The target is the bacterial Peptidase M15.

Target sequence: MKRLNDFQLSKHFNLREFMCPCCGRVKIYPDLIEALELLRKYIGAKPIYITSGYRCPEHNRAIGGAPDSDHLYGYAADIVVEGMSGAALALAATAFPTLIKRIGTYDGNSEMVHIGIQDRSPLPSRWGPVWSEQERDDKNA

Starting nanobody (numbered sequentially, like the target): QVQLQESGGGLVQAGGSLRLSCAVSGITVSLYVMYWYRQAPGKQRELVAIIKDNGITYYADSAKGRFTISRDNTKNTVYLQMDNLKPEDTAVYYCNAVQGRNSYWGQGTQVTVSS

Folding the sequences together gives this model.
Amino acid sequence: MKRLNDFQLSKHFNLREFMCPCCGRVKIYPDLIEALELLRKYIGAKPIYITSGYRCPEHNRAIGGAPDSDHLYGYAADIVVEGMSGAALALAATAFPTLIKRIGTYDGNSEMVHIGIQDRSPLPSRWGPVWSEQERDDKNA
Amino acid sequence: QVQLQESGGGLVQAGGSLRLSCAVSGITVSLYVMYWYRQAPGKQRELVAIIKDNGITYYADSAKGRFTISRDNTKNTVYLQMDNLKPEDTAVYYCNAVQGRNSYWGQGTQVTVSS
């Protein structure tokens, strides 16, 4: 029997990788999948692991996610790449500015990067320790 | 207070098996993405396996077909079953729990595989 959301969206990404863990619902945009495939190729075809995709409001709240998180709308994925630091991965994502609008990094998880495909101004487009003070715009939100 | 405690490491001959455990307190493992990493002396830490809060698993190429990550939510514990062990698997193995900005690490358990 086929598992929930078991549908191949692209060569390397299946819809079920992006579903909310609490309810199985999913929102996803073609631009996010394209961004991930391009990024994967750019970093030498290293596997990209999707650690968080769409989050329903209940799940987002339960894990302490931002009230207007990209994940609520299916705009973003949190990703980890085998053999890359979060710093290196975040910098690689800057190569695709027409698709990847928001790039977040985290003090407590030096491996994980948030990539978002939607400009959310005045919400920040860059956050966390990878970015210089001039590159960050979390003070403008 | 959050604690992650790895156990189950030790000395094993090549071709053998070990099962690592990561006992977790202070958080609910089913709400976290759980990782196994390993680090050999003088080398960078490398990813071994991931089990997501939705149950999806990922494996590093070095682990595929030999290692299995699993989770027992009633015991609040994550496991790494390691089969067909090789000397290059010798390392300290760490578990890591991640939820949004929260990240917690265990102290590690040594795995030594002799030829």

All structures and outcomes here are computational predictions, assessed at the binding interface rather than measured.

## Variant 1: D53S/N54R/S103D

In the starting binder, D53 rests on target P21, N54 on target M19 and P21, and S103 hydrogen-bonds to the backbone of target G108. Due to D53S/N54R/S103D, the predicted interaction is severely undermined. The variant cannot be placed reliably, and no single replacement can be blamed. The starting design remains the parent, the best design so far.

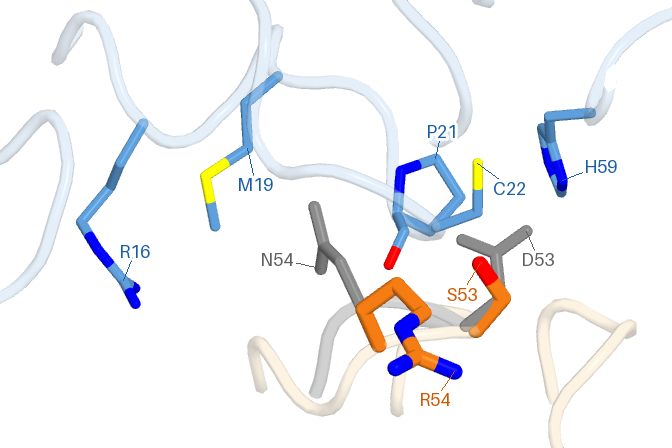
N54R and D53S laid onto the parent's pose near target M19, P21 and H59, with old side chains gray, new ones orange and target residues blue. In every panel, a dashed line is a polar contact in that particular model; the description keeps to bonds found in a majority of the models.

## Variant 2: G100V

G100, in the binder's CDR3 loop, only grazes target M112. The G100V variant is predicted to bind much more strongly. Valine settles against target I63, probably burying nonpolar surface that glycine cannot cover, and it may also stiffen the loop. This variant becomes the parent.

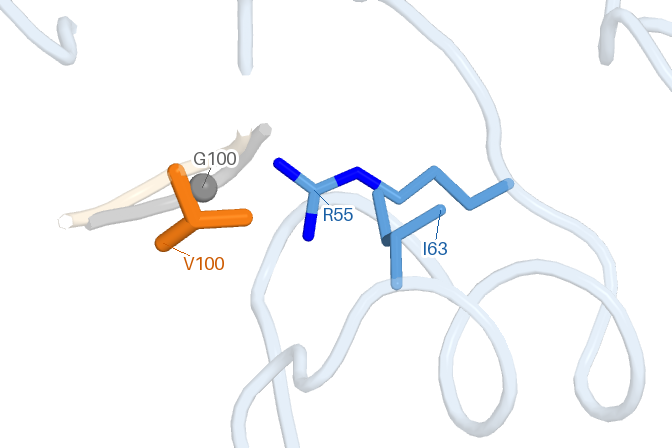
G100V beside target R55 and I63.

## Variant 3: D53R

In the parent's CDR2, D53 touches target P21 and hydrogen-bonds to target H59. If D53R is engineered into this binder, the target is expected to find it a far looser partner. Arginine reaches target P21 and I63 but loses the hydrogen bond, suggesting that a short acceptor suits this site better than a long cation.

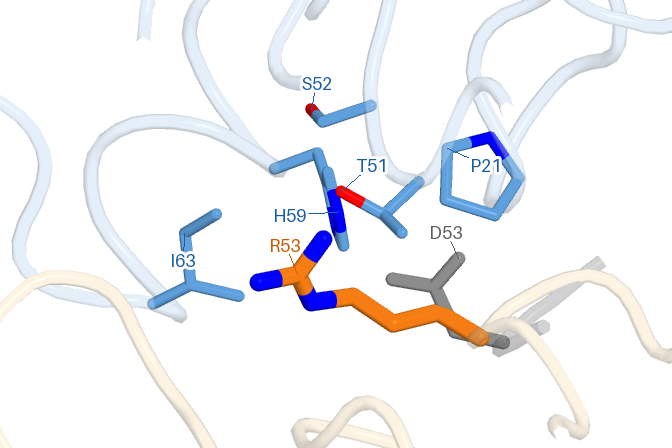
D53R among target P21, H59 and I63.

## Variant 4: Y58L

Binder Y58 lies against target E17, Y49 and I50, hydrogen-bonding to E17 and the I50 backbone. Introduced into this binder, Y58L is a major setback for predicted binding. No dependable pose emerges, but leucine lacks both the ring and the hydroxyl that presumably anchor this part of CDR2.

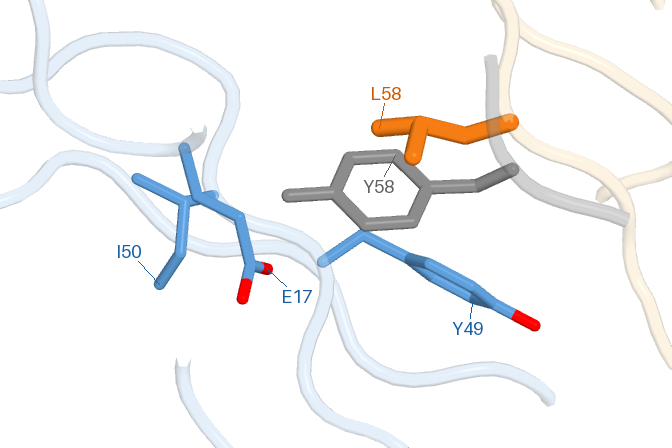
Y58L with target E17, Y49 and I50.

## Variant 5: Q99W

Binder Q99, in CDR3, leans on target I63. Q99W is expected to weaken binding greatly. The resulting geometry is uncertain, so contacts offer no explanation, though the rigid indole may be too bulky here.

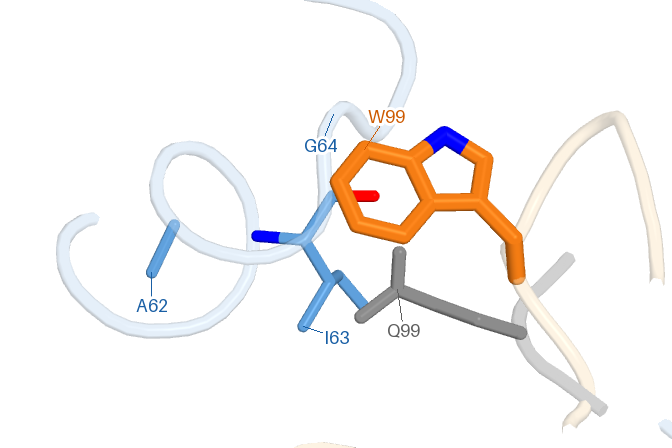
Q99W near target A62, I63 and G64.

## Variant 6: N54W

In the parent's CDR2, N54 contacts target P21. According to the structural model, N54W increases binding to the target. Tryptophan spreads across target L4, M19, P21, C23 and G24 and hydrogen-bonds to the backbone of C20 and P21. This wider coverage apparently outweighs two losses: the salt bridge from binder R45 to target E111, and the packing of binder K52 against target I50. N54W is carried forward.

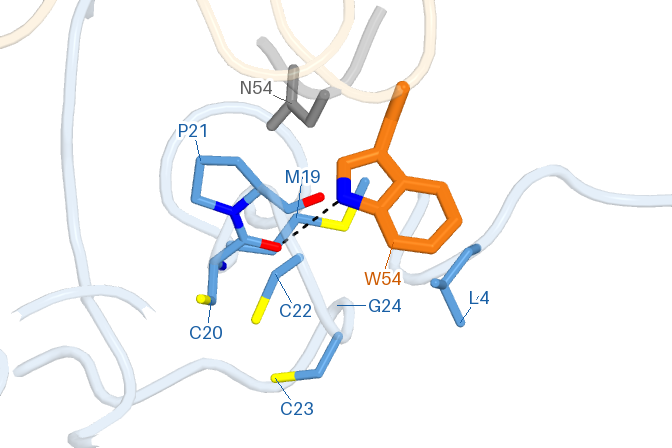
N54W with target L4 and the stretch from M19 to G24.

## Variant 7: R101H

Binder R101, in CDR3, hydrogen-bonds to the backbone of target G64. Due to R101H, the modelled interaction is reinforced. Histidine trades that bond for contact with target Y106, whose aromatic ring may favor a compact ring over a long, flexible side chain. This variant is the new parent.

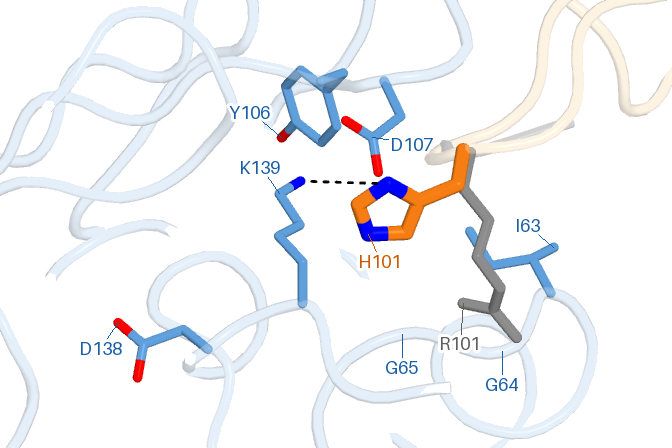
R101H near target G64 and Y106.

## Variant 8: K52V/Y59T/V100I

Binder K52 hydrogen-bonds to the target backbone at E17 and I50 and touches T51. The backbone of binder Y59 bonds to target Y49, and binder V100 meets target I63. The K52V/Y59T/V100I variant is predicted to bind about as strongly as the parent, which is retained.

V52 and T59 hardly reach the target, and binder A60 leaves target E82, while I100 contacts target R55, I63 and Y106. Gains and losses may cancel, but this variant cannot separate them.

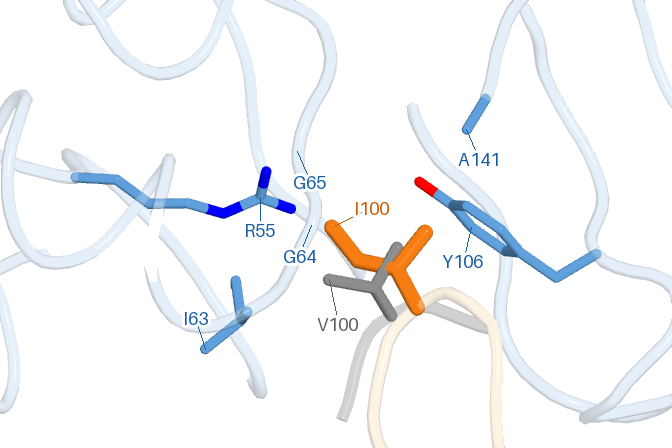
V100I among target R55, I63 and Y106.

## Variant 9: K52L/W54N/V100G

Binder K52 bonds to the target backbone, W54 covers the loop around target P21, and V100 sits on target I63. If K52L/W54N/V100G is engineered into this binder, it is predicted to become a much looser partner. L52 keeps only target T51, N54 keeps only target P21, and G100 makes little contact. Binder Y58 also stops packing against target I50. Undoing two earlier gains could explain much of the drop, leaving leucine's share unclear.

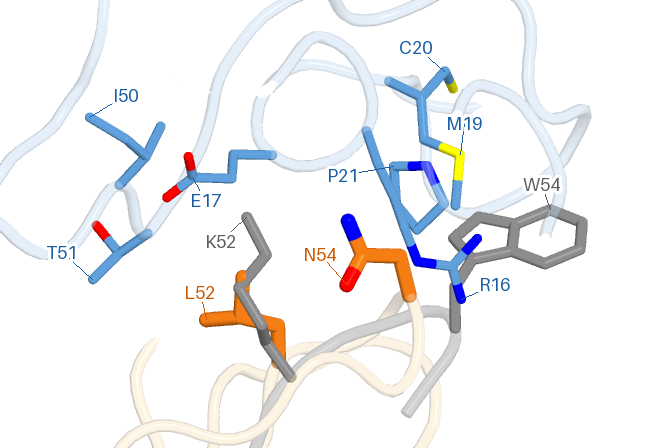
W54N and K52L near target E17, P21, I50 and T51.

## Variant 10: N102R

Binder N102, in CDR3, has no lasting contact with the target. Introduced into this binder, N102R is a roughly neutral change for predicted binding. Arginine hydrogen-bonds to the backbone of target I63, a gain perhaps offset as binder Y58 loses its packing against target I50. The parent stays.

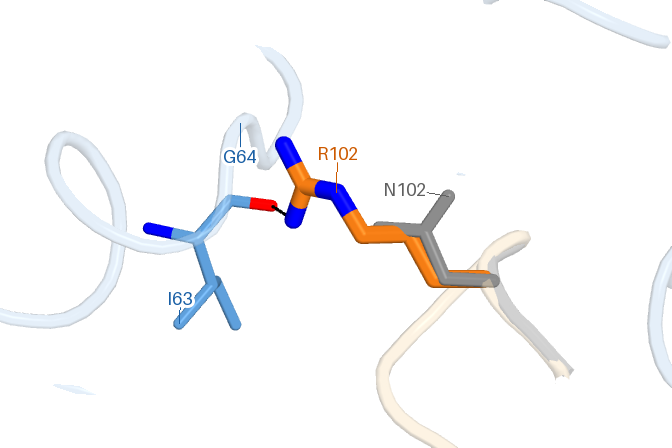
N102R beside target I63 and G64.

## Variant 11: V98N

Binder V98 brushes target N109 and M112. V98N is expected to weaken binding. Asparagine both touches and hydrogen-bonds to target N109, although binder A60 loses contact with target E82. One possible reading is that the new bond does not repay the cost of stripping water from the amide.

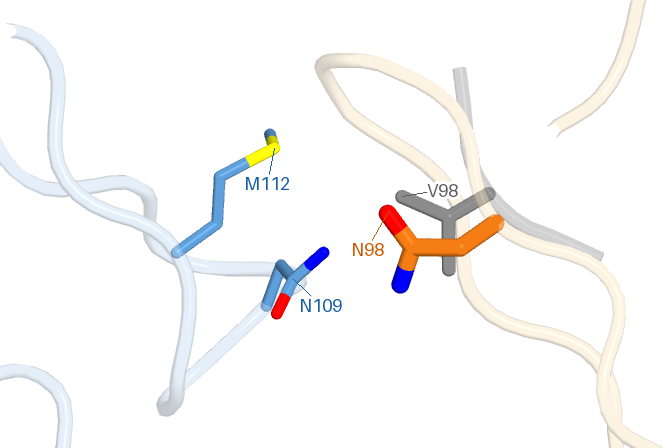
V98N with target N109 and M112.

## Variant 12: K52T

Binder K52 lies along target T51 and bonds to the target backbone at E17 and I50. According to the structural model, K52T sharply decreases binding. Threonine makes neither bond and only skims target I50 and T51. Binder W54 also loses its two backbone hydrogen bonds and its contact with target C23, so lysine may help hold the tryptophan in position.

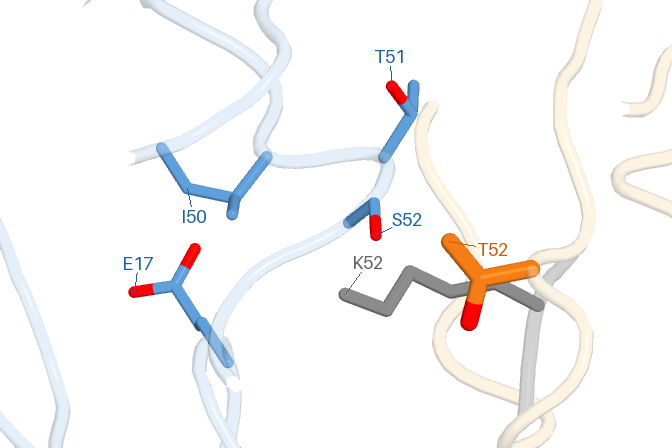
K52T near target E17, I50 and T51.

## Variant 13: V100D

Binder V100 makes a nonpolar contact with target I63. Due to V100D, the computed interaction is badly undermined. Aspartate forms a salt bridge with target R55, but gives up I63 and approaches the like-charged target D78. Repulsion and lost packing probably outweigh the ion pair.

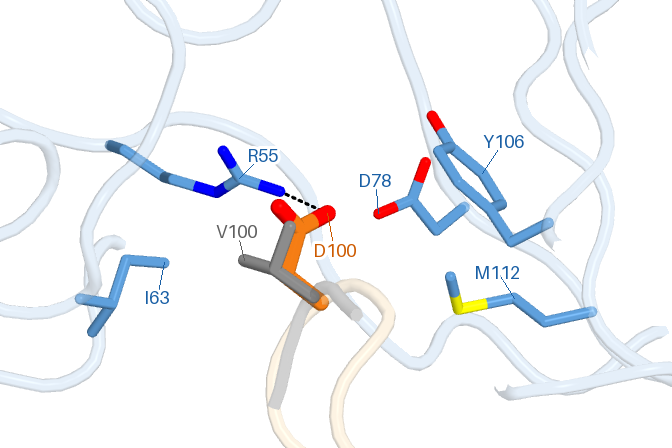
V100D among target R55, I63 and D78.

## Variant 14: K52T/W54N/N102R

In the parent, K52 bonds to the target backbone at E17 and I50, W54 covers the loop around target P21, and N102 has no consistent partner. The K52T/W54N/N102R variant is predicted to bind more strongly, and it becomes the parent.

T52 scarcely contacts the target. N54 sits against target M19 and P21 and bonds to the M19 backbone, R102 bonds to the backbone of target I63, and binder I56 gains contact with target E17. Alone, K52T is very unfavorable and N102R neutral, so the replacements appear to depend on one another. Perhaps threonine lets CDR2 settle in a way that suits asparagine but not tryptophan.

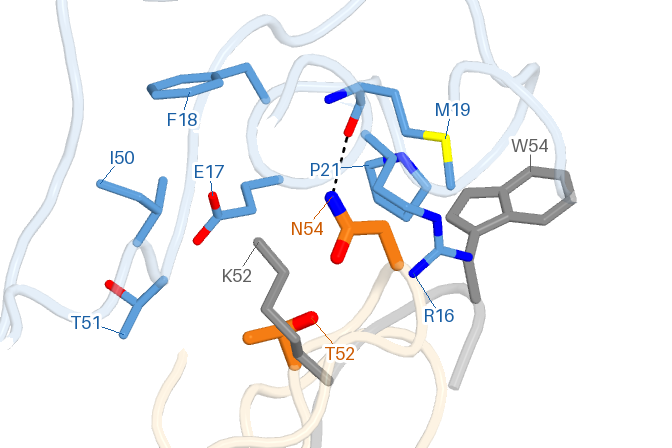
W54N and K52T with target E17, M19, P21 and T51.

## Variant 15: N54Y/I56N/Y58F

Binder N54 engages target M19 and P21, I56 rests on target R16 and E17, and Y58 joins target E17, Y49 and I50. If N54Y/I56N/Y58F is engineered into this binder, the target is expected to find it a far looser partner. There is no trustworthy pose to inspect. Disturbing three neighboring CDR2 contacts, both polar and nonpolar, plausibly removes too much support.

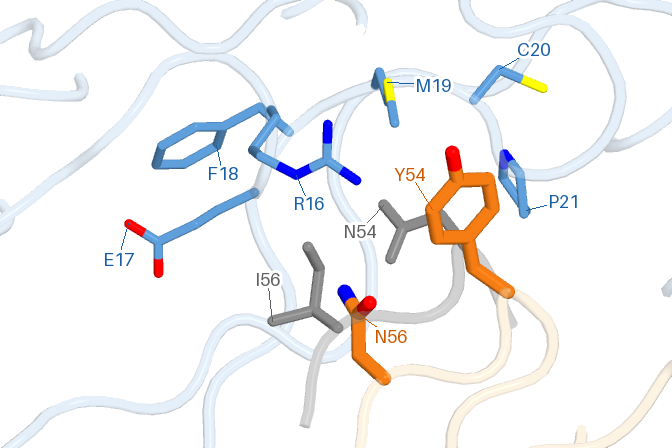
N54Y and I56N near target R16, E17, M19 and P21.

## Variant 16: Y58F

This replacement removes only the hydroxyl of binder Y58, a residue that hydrogen-bonds to target E17 and the I50 backbone. Introduced into this binder, Y58F is a large setback for predicted binding. The ring still meets target Y49 and I50, but both bonds and the E17 contact disappear. The hydroxyl therefore seems central, which also fits the result with leucine.

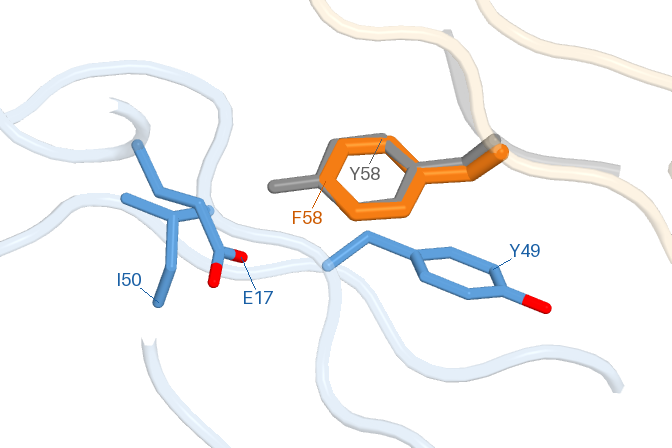
Y58F with target E17, Y49 and I50.

## Variant 17: Y35R

Binder Y35, in CDR1, lightly touches target T51, V80 and N109. Y35R is expected to weaken binding. Arginine forms a salt bridge with target E111, and the backbone of binder V100 gains a bond to target N109. However, V100 leaves target I63 and binder L47 leaves target E82. The new polar contacts seem to come at the cost of more valuable packing.

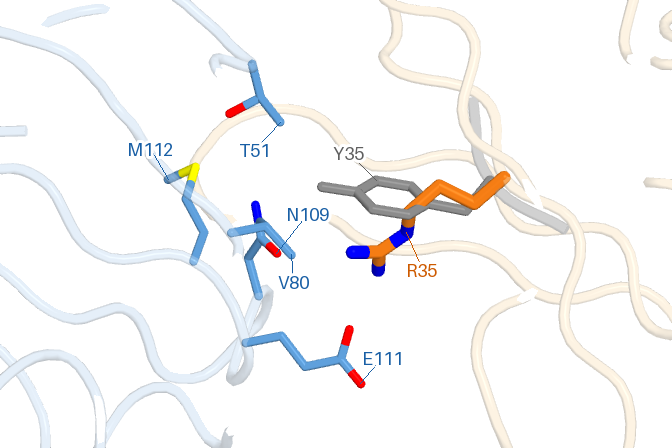
Y35R near target T51, V80, N109 and E111.

## Variant 18: V100I

In the current parent, V100 contacts target I63 and Y106. According to the structural model, V100I leaves binding essentially unaffected. Isoleucine touches the same two residues, so its extra carbon apparently adds little. The parent keeps valine.

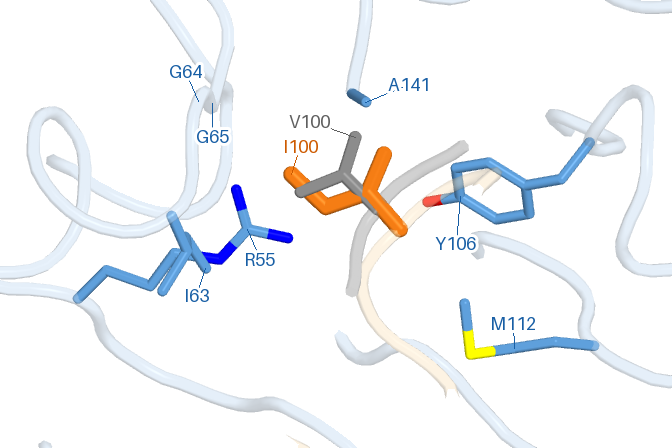
V100I beside target I63 and Y106.

## What the predictions favor

The best design is variant 14. It carries K52T/G100V/R101H/N102R relative to the start and is predicted to bind far more strongly, with a confidently modelled interface.

Final sequence: QVQLQESGGGLVQAGGSLRLSCAVSGITVSLYVMYWYRQAPGKQRELVAIITDNGITYYADSAKGRFTISRDNTKNTVYLQMDNLKPEDTAVYYCNAVQVHRSYWGQGTQVTVSS

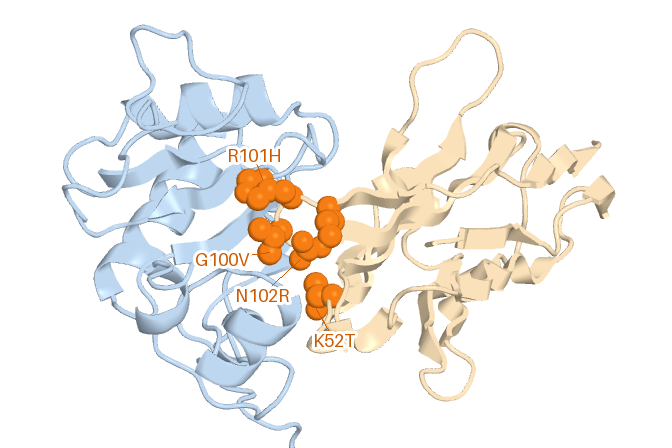
The final complex, with the target pale blue, the binder pale orange and side chains that differ from the start as orange spheres.

In the binder's CDR2, the predictions favor well-placed hydrogen bonds backed by packing. Position 58 calls for tyrosine, with its ring on target Y49 and its bonds to target E17 and I50. Position 53 favors aspartate facing target H59. Binder positions 52 and 54 are best chosen together: lysine suits tryptophan, while threonine with asparagine does better still when R102 is also present.

In CDR3, the predictions favor covering target I63 and Y106, with valine or isoleucine at binder position 100 and histidine at 101, while keeping binder V98 and Q99.

They disfavor removing the binder's Y58 hydroxyl, placing tryptophan at 99, or pairing T52 with W54. They also disfavor arginine at binder position 35 or 53, asparagine at 98 and aspartate at 100. On this target, a new salt bridge or hydrogen bond is not expected to help when it displaces existing packing.